# Shaping a minibinder against Flowering locus T

Our target is Flowering locus T, a protein from flowering plants: MSLSPRDPLVLARVVGDVVDPFMRLISLRVNYGQRQVTNGLDLRTSQVLNKPTVEIGGDDLRNFYTLVMVDPDVPSPSNPHLREYLHWLVTDIPATTGTAFGNELVHYENPCPTSGIHRVALMLFWQLGRQTVYAPEWRQRFNTREFAENYNLGLPVAAVFFNCQRENGWGGRRT

We start from this 63-residue minibinder: LEEELEKVMIKFVIEHNIYLQMGPVVDVEDIRRKYKKGKKLAEIVGDEMYLEILEIYYKKIFE

Folding the sequences together gives this model.
């Protein structure tokens, strides 16, 4: 369950740019339709228009989870001066139920890169019980580390990321 | 040894998070003992990632 130096999250610098090193303690499965997100998967903007289904593992039903979805490469990976952009924030997610039963503080807004290939990371944090969390005022310049620290969530217990880019030449409206 | 390190790290992280969210329900000295054991094992194994995790969590309680 440890992260190795060769872990895709480390190699892609999601660990570093978004979160500190952490241990995978809980399984996290994210699906856009039938497509399961694996670390580094390339997705087109059209494939992420609607919120994904999220399955959270673990067998301790007393726990709750916070899911955070961010893009650290806003407005572009070469000049990410709006890092991080918050796409989705769901708190108080009961174990084994998925995000539909959580408290959606920031509704899903699909990734829509304008320039370059963006990393889009989903992090899962452990809550020991329900917790009052206030939605941030802005999606831009969100700081996942500070958010986790302010609410005593510790380090992530799971994470996954995908790559997303504009549909230039990926069979958008062309054929 | 890597399995022993992983077990110590799991317990350390769980106890640490309980302490952060619930306060002194968890014995702080037990967290300190697990920190010392985990650090020793991580140094022997050469696992720099676990060493960094240990220091991040230690600072949150003891600094």
């Amino acid at each position: 369950m440890s992260l190795s130096p060769r872990d895709p999250l480390v190699l892609a610098r999601v660990v570093g740019d978004v979160v500190d090193p952490f241990m995978r303690l809980i399984s996290l499965r994210v699906n856009y339709g039938q497509r399961q997100v694996t670390n580094g998967l390339d997705l087109r903007t059209s494939q992420v228009l609607n919120k994904p289904t999220v399955e959270i593992g673990g067998d301790d039903l007393r726990n709750f989870y916070t899911l955070v979805m961010v893009d650290p490469d806003v407005p572009s990976p070469s000049n990410p001066h709006l890092r991080e952009y918050l796409h989705w924030l769901v708190t108080d997610i009961p174990a084994t139920t998925g995000t539909a039963f959580g408290n959606e503080l920031v509704h899903y807004e699909n990734p829509c890169p304008t320039s370059g290939i963006h990393r889009v990371a989903l992090m899962l944090f452990w809550q020991l019980g329900r917790q009052t969390v206030y939605a941030p005022e802005w999606r831009q310049r969100f700081n996942t580390r500070e958010f986790a620290e302010n609410y005593n969530l510790g380090l992530p217990v799971a994470a996954v990321f995908f790559n997303c880019q504009r549909e230039n030449g990926w069979g958008g409206r062309r054929t | 040894l890597e399995e022993e390190l992983e077990k110590v790290m799991i317990k350390f992280v769980i106890e640490h998070n309980i302490y952060l969210q619930m306060g002194p329900v968890v014995d702080v000295e037990d967290i300190r003992r697990k920190y010392k054991k985990g650090k020793k094992l991580a140094e022997i194994v050469g696992d720099e990632m676990y060493l960094e995790i240990l220091e991040i969590y230690y600072k949150k309680i003891f600094e």

The site is mostly loops. Binder helix 1 runs from target M1 and M23 toward W126, L128 and N152, while helix 3 covers the target's N-terminal segment, D20 to M23, and G154 and L155. Every structure and effect here comes from a computational model's assessment of the interface, with nothing measured.

Each design adds substitutions to the best binder so far, which we call the reference. Residues belong to the binder unless I assign them to the target.

## The contact faces of helices 1 and 3

The predicted affinity conferred by N17K/M49F/E52T trails that of the reference by a long way. Originally, N17 rests on target W126, while M49 and E52 share target P21. The variant cannot be placed reliably, so we cannot see which contact suffers.

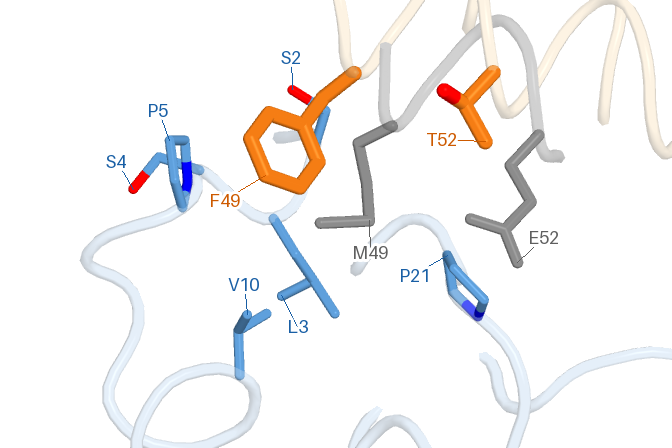
M49F/E52T near target L3, V10 and P21, with old side chains gray, new ones orange and target residues blue. Throughout, dashed lines are the polar contacts of just the one model drawn; only those that persist from model to model count as bonds in the text.

With Q21W/I56H, the modelled complex seems far more loosely bound, and its geometry is uncertain. Q21 hydrogen-bonds to the backbone of target W126, L128 and N152, a network tryptophan is unlikely to reproduce. Histidine also replaces a hydrophobic partner of target L155.

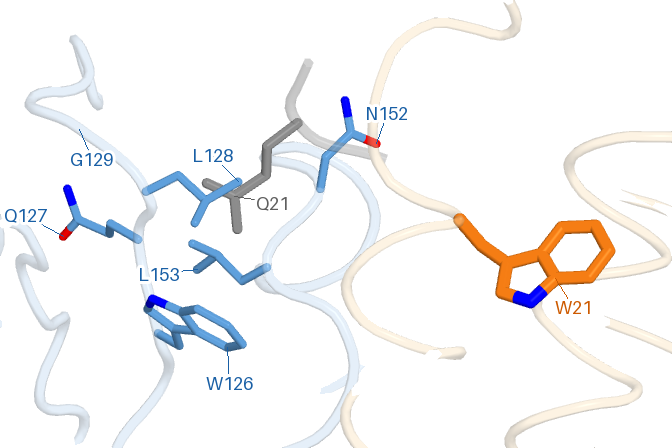
Q21W, overlaid on the earlier pose, beside target W126, L128 and N152.

Against the target, E6N/N17E/L20Y/I53R is predicted to perform much worse than the reference. No dependable pose emerges. I53 normally lies against target P21 and F22, where burying arginine's charge could be costly, though it is only one of four suspects.

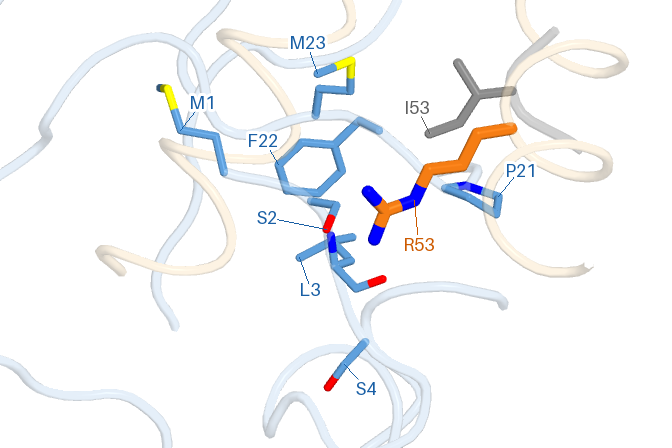
I53R, overlaid on the earlier pose, near target P21 and F22.

N17T/Q21M/Y50W/I53V, placed in the reference, shifts predicted binding sharply for the worse. The binder's position is unresolved, but methionine lacks the amide behind Q21's hydrogen bonds, and valine offers less surface to target P21 and F22.

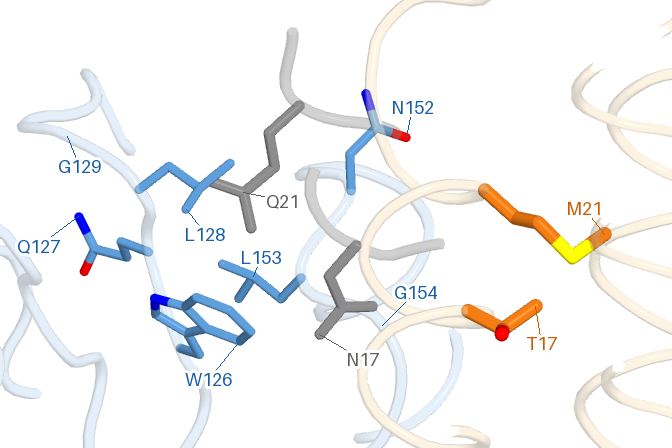
Q21M/N17T, overlaid on the earlier pose, near target W126 and L128.

By the model's reckoning, M9R/E52A is a far weaker binder than the reference. M9 ordinarily meets target M23, and E52 meets target P21. Charging one contact and trimming the other may spoil the packing, though we have no trustworthy structure to check.

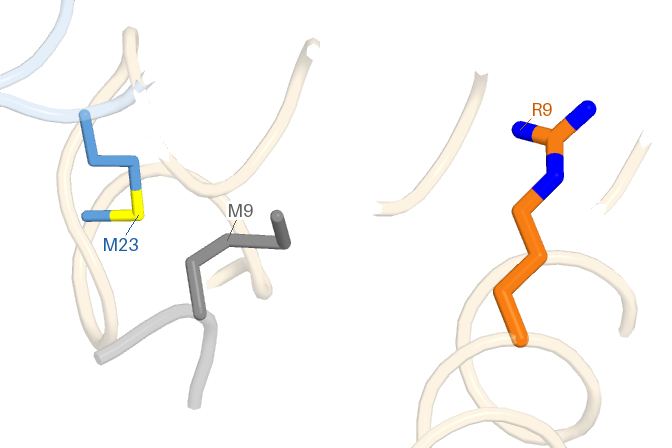
M9R, overlaid on the earlier pose, beside target M23.

Swap in N17W/Q21N/D27S and predicted binding ends up much weaker, again without a settled pose. D27 has no lasting target contact, so suspicion falls on the added bulk beside target W126 and the shorter amide at position 21.

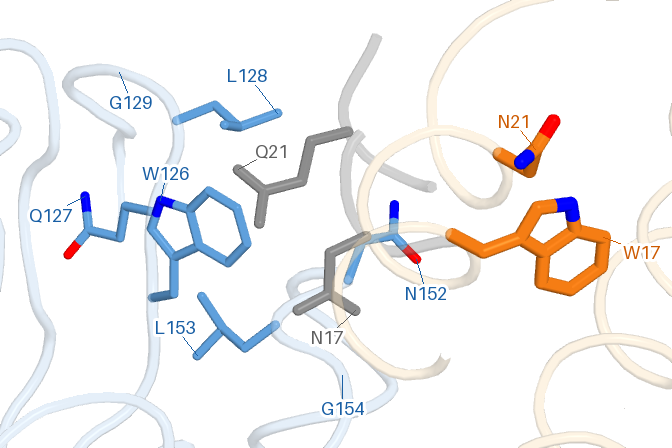
Q21N/N17W, overlaid on the earlier pose, near target W126, L128 and N152.

The computed affinity of N17F/M49V/K60R falls below that of the reference. M49 spans target L3, V10 and P21, which valine may be too short to do, while K60 only grazes target E149. With the placement uncertain, that remains a guess.

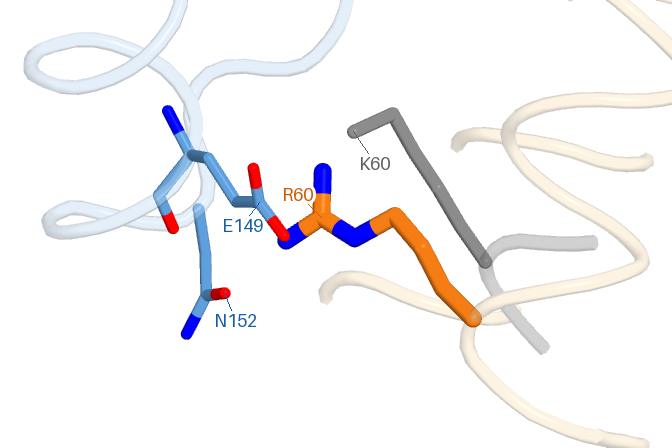
K60R, overlaid on the earlier pose, near target E149 and N152.

## Around target L25, L128 and D20

With I10E/M22K/D47N, the modelled complex seems more tightly bound, and this becomes our reference. I10 only brushes target L25, whereas E10 settles against it. K22 keeps methionine's contact with target L128, and N47 just reaches target S2. Long charged side chains can pack with their stems while their tips stay solvated, which may suit these edges, but no substitution is isolated.

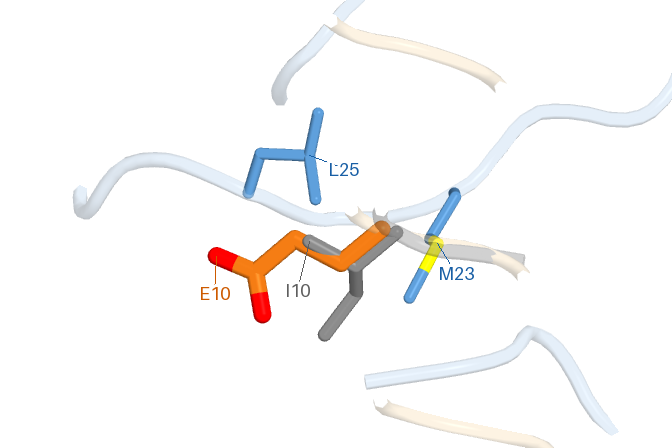
I10E beside target M23 and L25.

Against the target, E10K/I14M/Q21N performs worse than the reference in the prediction. Positions 10 and 14 still touch target L25 and W126, respectively. N21 keeps the backbone hydrogen bond to target N152 but loses those to W126 and L128, suggesting that asparagine is one methylene too short.

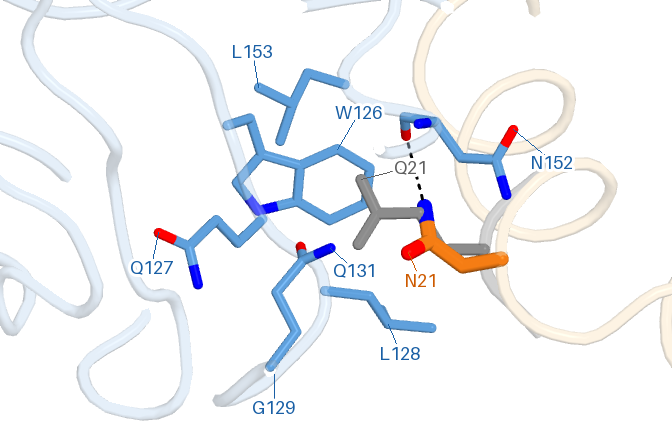
Q21N among target W126, L128 and N152.

P24D/I56W, placed in the reference, shifts predicted binding favorably, and we carry both forward. W56 retains isoleucine's packing against target D20 and L155, reaches target G154, and hydrogen-bonds to D20. The indole may help, but D24, though off the interface, could influence the binder's loop.

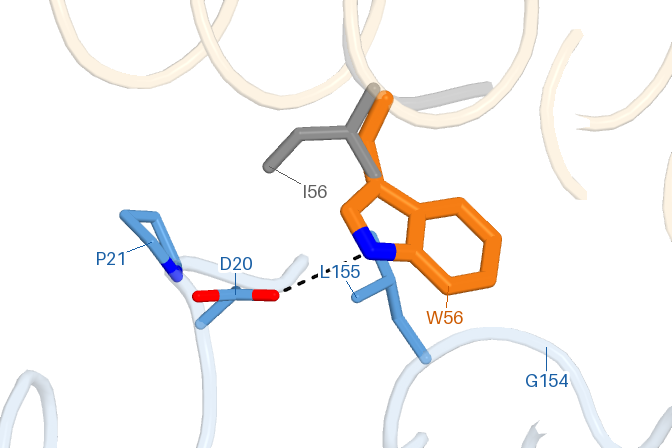
I56W beside target D20, G154 and L155.

By the model's reckoning, N17S/I18W/K22H/Y50F binds far more weakly than the reference. No clear pose survives. Phenylalanine lacks the hydroxyl with which Y50 presumably bonds to the backbone of target S2, and the other substitutions all alter partners of target W126 or L128.

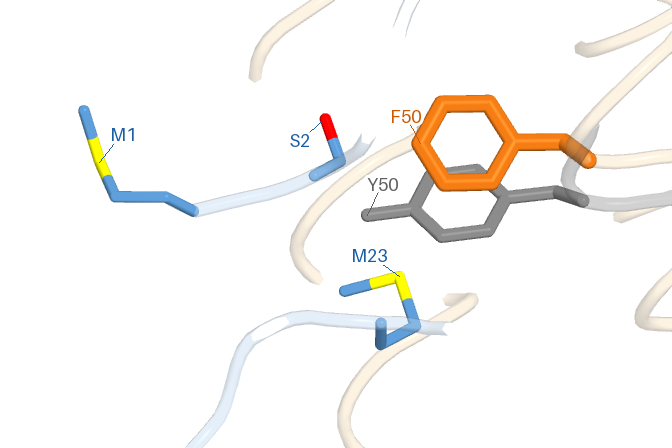
Y50F near target M1, S2 and M23.

Swap in E10F/Q21N/W56F and the binder is expected to end up much weaker. F10 still meets target L25, but position 21 loses its backbone hydrogen bonds and position 56 its bond to target D20. I18 and K22 also lose their packing, which suggests that this end of helix 1 shifts.

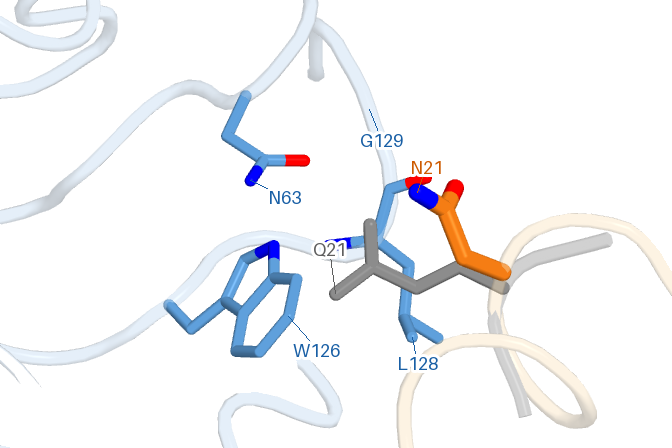
Q21N near target W126 and L128, with the old binder overlaid on the new pose.

## Around target P21, N152 and L155

The predicted affinity conferred by K11E/H16S/G38A/E52L far exceeds that of the reference, so all four stay. Only position 52 touches the target, at P21 both before and after, and leucine plausibly suits that nonpolar ring better than glutamate does. N47 also gains a hydrogen bond to target S2. The other substitutions may act through the fold, with alanine perhaps steadying helix 2.

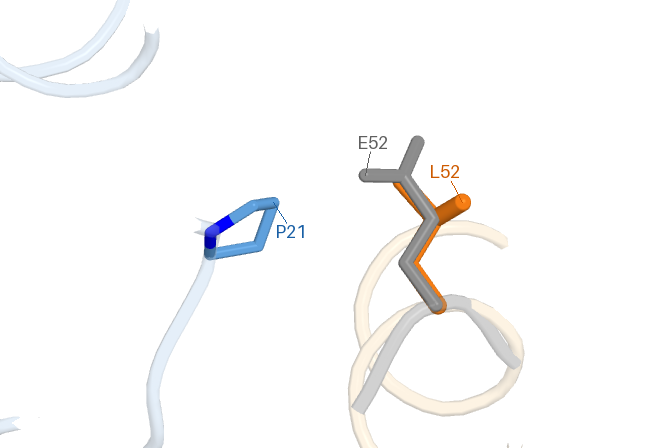
E52L against target P21.

With Y50R/I53N/Y57N, the computed complex seems far more loosely bound and has no reliable arrangement. In the reference, these residues together cover target S2, P21, F22, M23 and L155. Strongly polar replacements probably match that largely hydrophobic surface poorly.

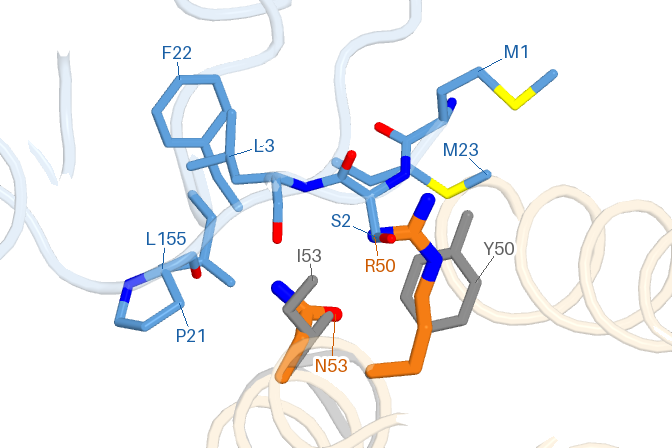
Y50R/I53N, overlaid on the earlier pose, near target S2, P21, F22 and M23.

Against the target, I18L/M49Y/E55K/W56Y is predicted to perform about on par with the reference, which we keep. L18 adds target L128, and Y49 extends to target L3, S4 and P5. Meanwhile, position 56 loses its hydrogen bond to target D20, and Q21 trades a backbone bond at target W126 for one at Y151. Gains and losses may cancel.

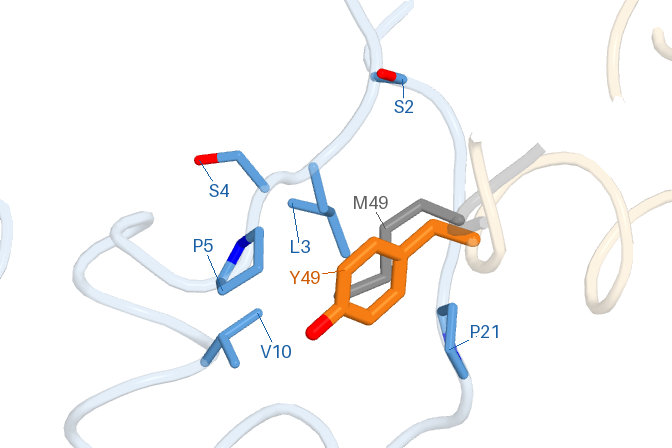
M49Y near target L3, S4, P5, V10 and P21.

E10V/W56I, placed in the reference, leaves predicted binding roughly where it was, and is not adopted. The new valine rests against target L25, while I56 touches target D20 and L155 without a hydrogen bond. So tryptophan looks dispensable here, at least alongside that valine.

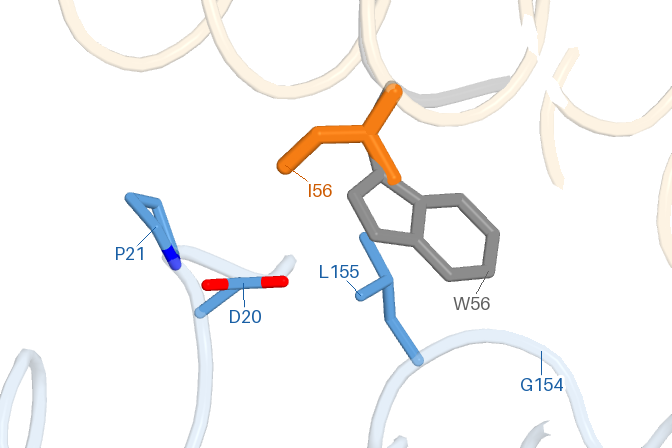
W56I beside target D20, G154 and L155.

By the model's reckoning, Q21N/I44K/W56Y is a much weaker binder than the reference. N21 again misses the backbone of target W126 and L128, and Y56 makes no hydrogen bond to target D20. Since an earlier design tolerates Y56, the shortened amide is the likelier cause, although K44, away from the target, could disturb helix 2.

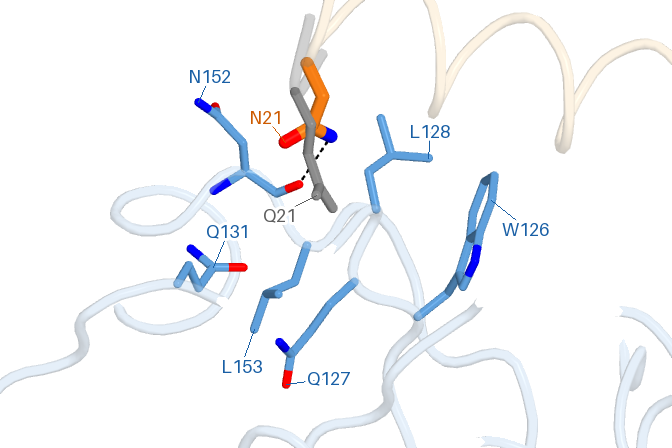
Q21N near target W126, Q127, L128 and N152.

Swap in E6L/M49W/I53T/W56F and modelled binding ends up far weaker. W49 touches more of the target's N-terminal segment, but hydrogen bonds to target M1, S2 and D20 disappear. T53 keeps only target L155, letting go of P21, F22 and M23. Extra contact at the edge apparently cannot repay those losses.

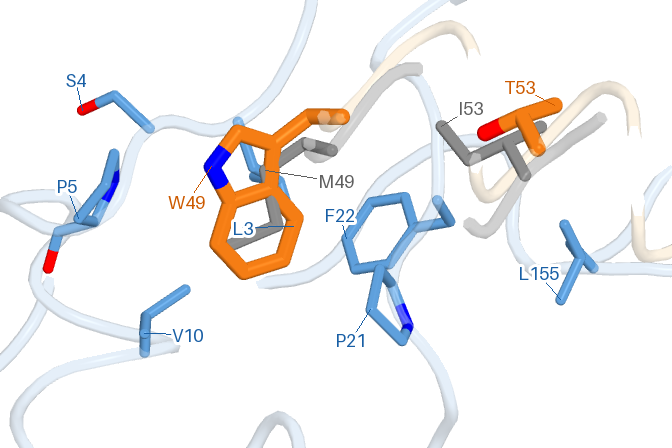
M49W/I53T near target L3, P5, P21, F22 and L155.

The expected affinity of L20Y/L52K lies far below that of the reference. Y20 packs against target N152 and G154, which leucine only skims, yet I53 loses its packing and Y57 its hydrogen bond at target L155. K52 still meets target P21 but brings charge back. Either crowding by tyrosine or that charge could be responsible.

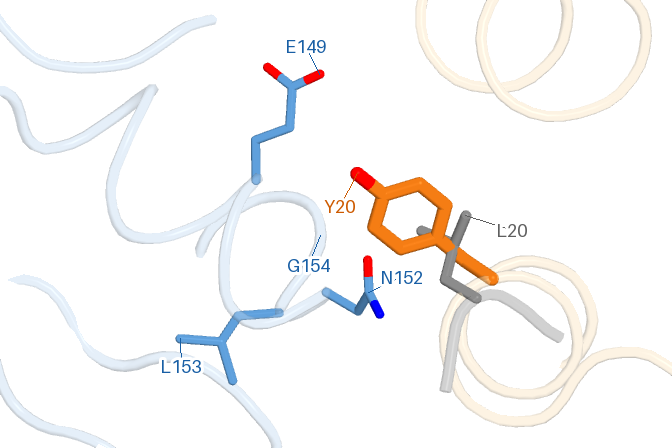
L20Y beside target N152 and G154.

## The interface as a whole

Our best design carries I10E/K11E/H16S/M22K/P24D/G38A/D47N/E52L/I56W. It is predicted to bind far better than the start, with a confidently modelled interface.

Here is its sequence: LEEELEKVMEEFVIESNIYLQKGDVVDVEDIRRKYKKAKKLAEIVGNEMYLLILEWYYKKIFE

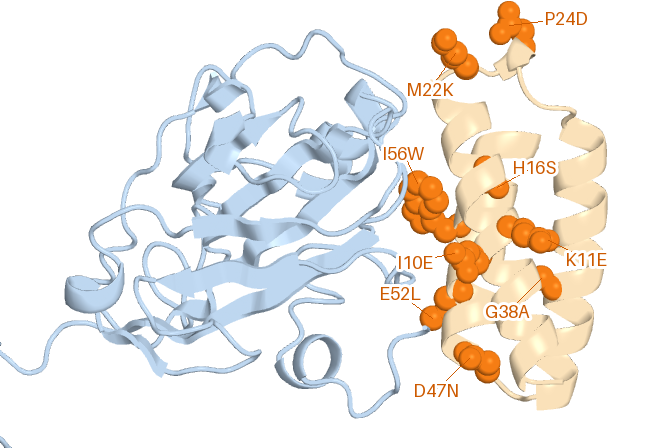
The final complex, with the target pale blue, the binder pale orange and side chains that differ from the start as orange spheres.

So what does this target want? Substitutions always come in groups here, so these preferences are inferences. On helix 1, the predictions favor glutamine at 21, whose amide reaches the backbone of target W126, L128 and N152; every design that replaces it fares worse. N17, I18 and the adjoining loop's K22 pack nearby, while E6 and M9 engage target M1 and M23.

On helix 3, they favor hydrophobic side chains at 49, 52 and 53 around target P21, with tyrosines at 50 and 57 to bond to the backbone of target S2 and L155. At the edges, N47 hydrogen-bonds to target S2 and K60 forms a salt bridge with target E149. There is some latitude: given suitable accompanying changes, position 56 accepts tryptophan, tyrosine or isoleucine, 49 accepts methionine or tyrosine, and 10 accepts glutamate or valine.

The predictions argue against shortening or removing the amide at 21, making 53 polar, returning charge to 52, or accepting a larger edge contact at the expense of the packing on target P21, F22 and L155.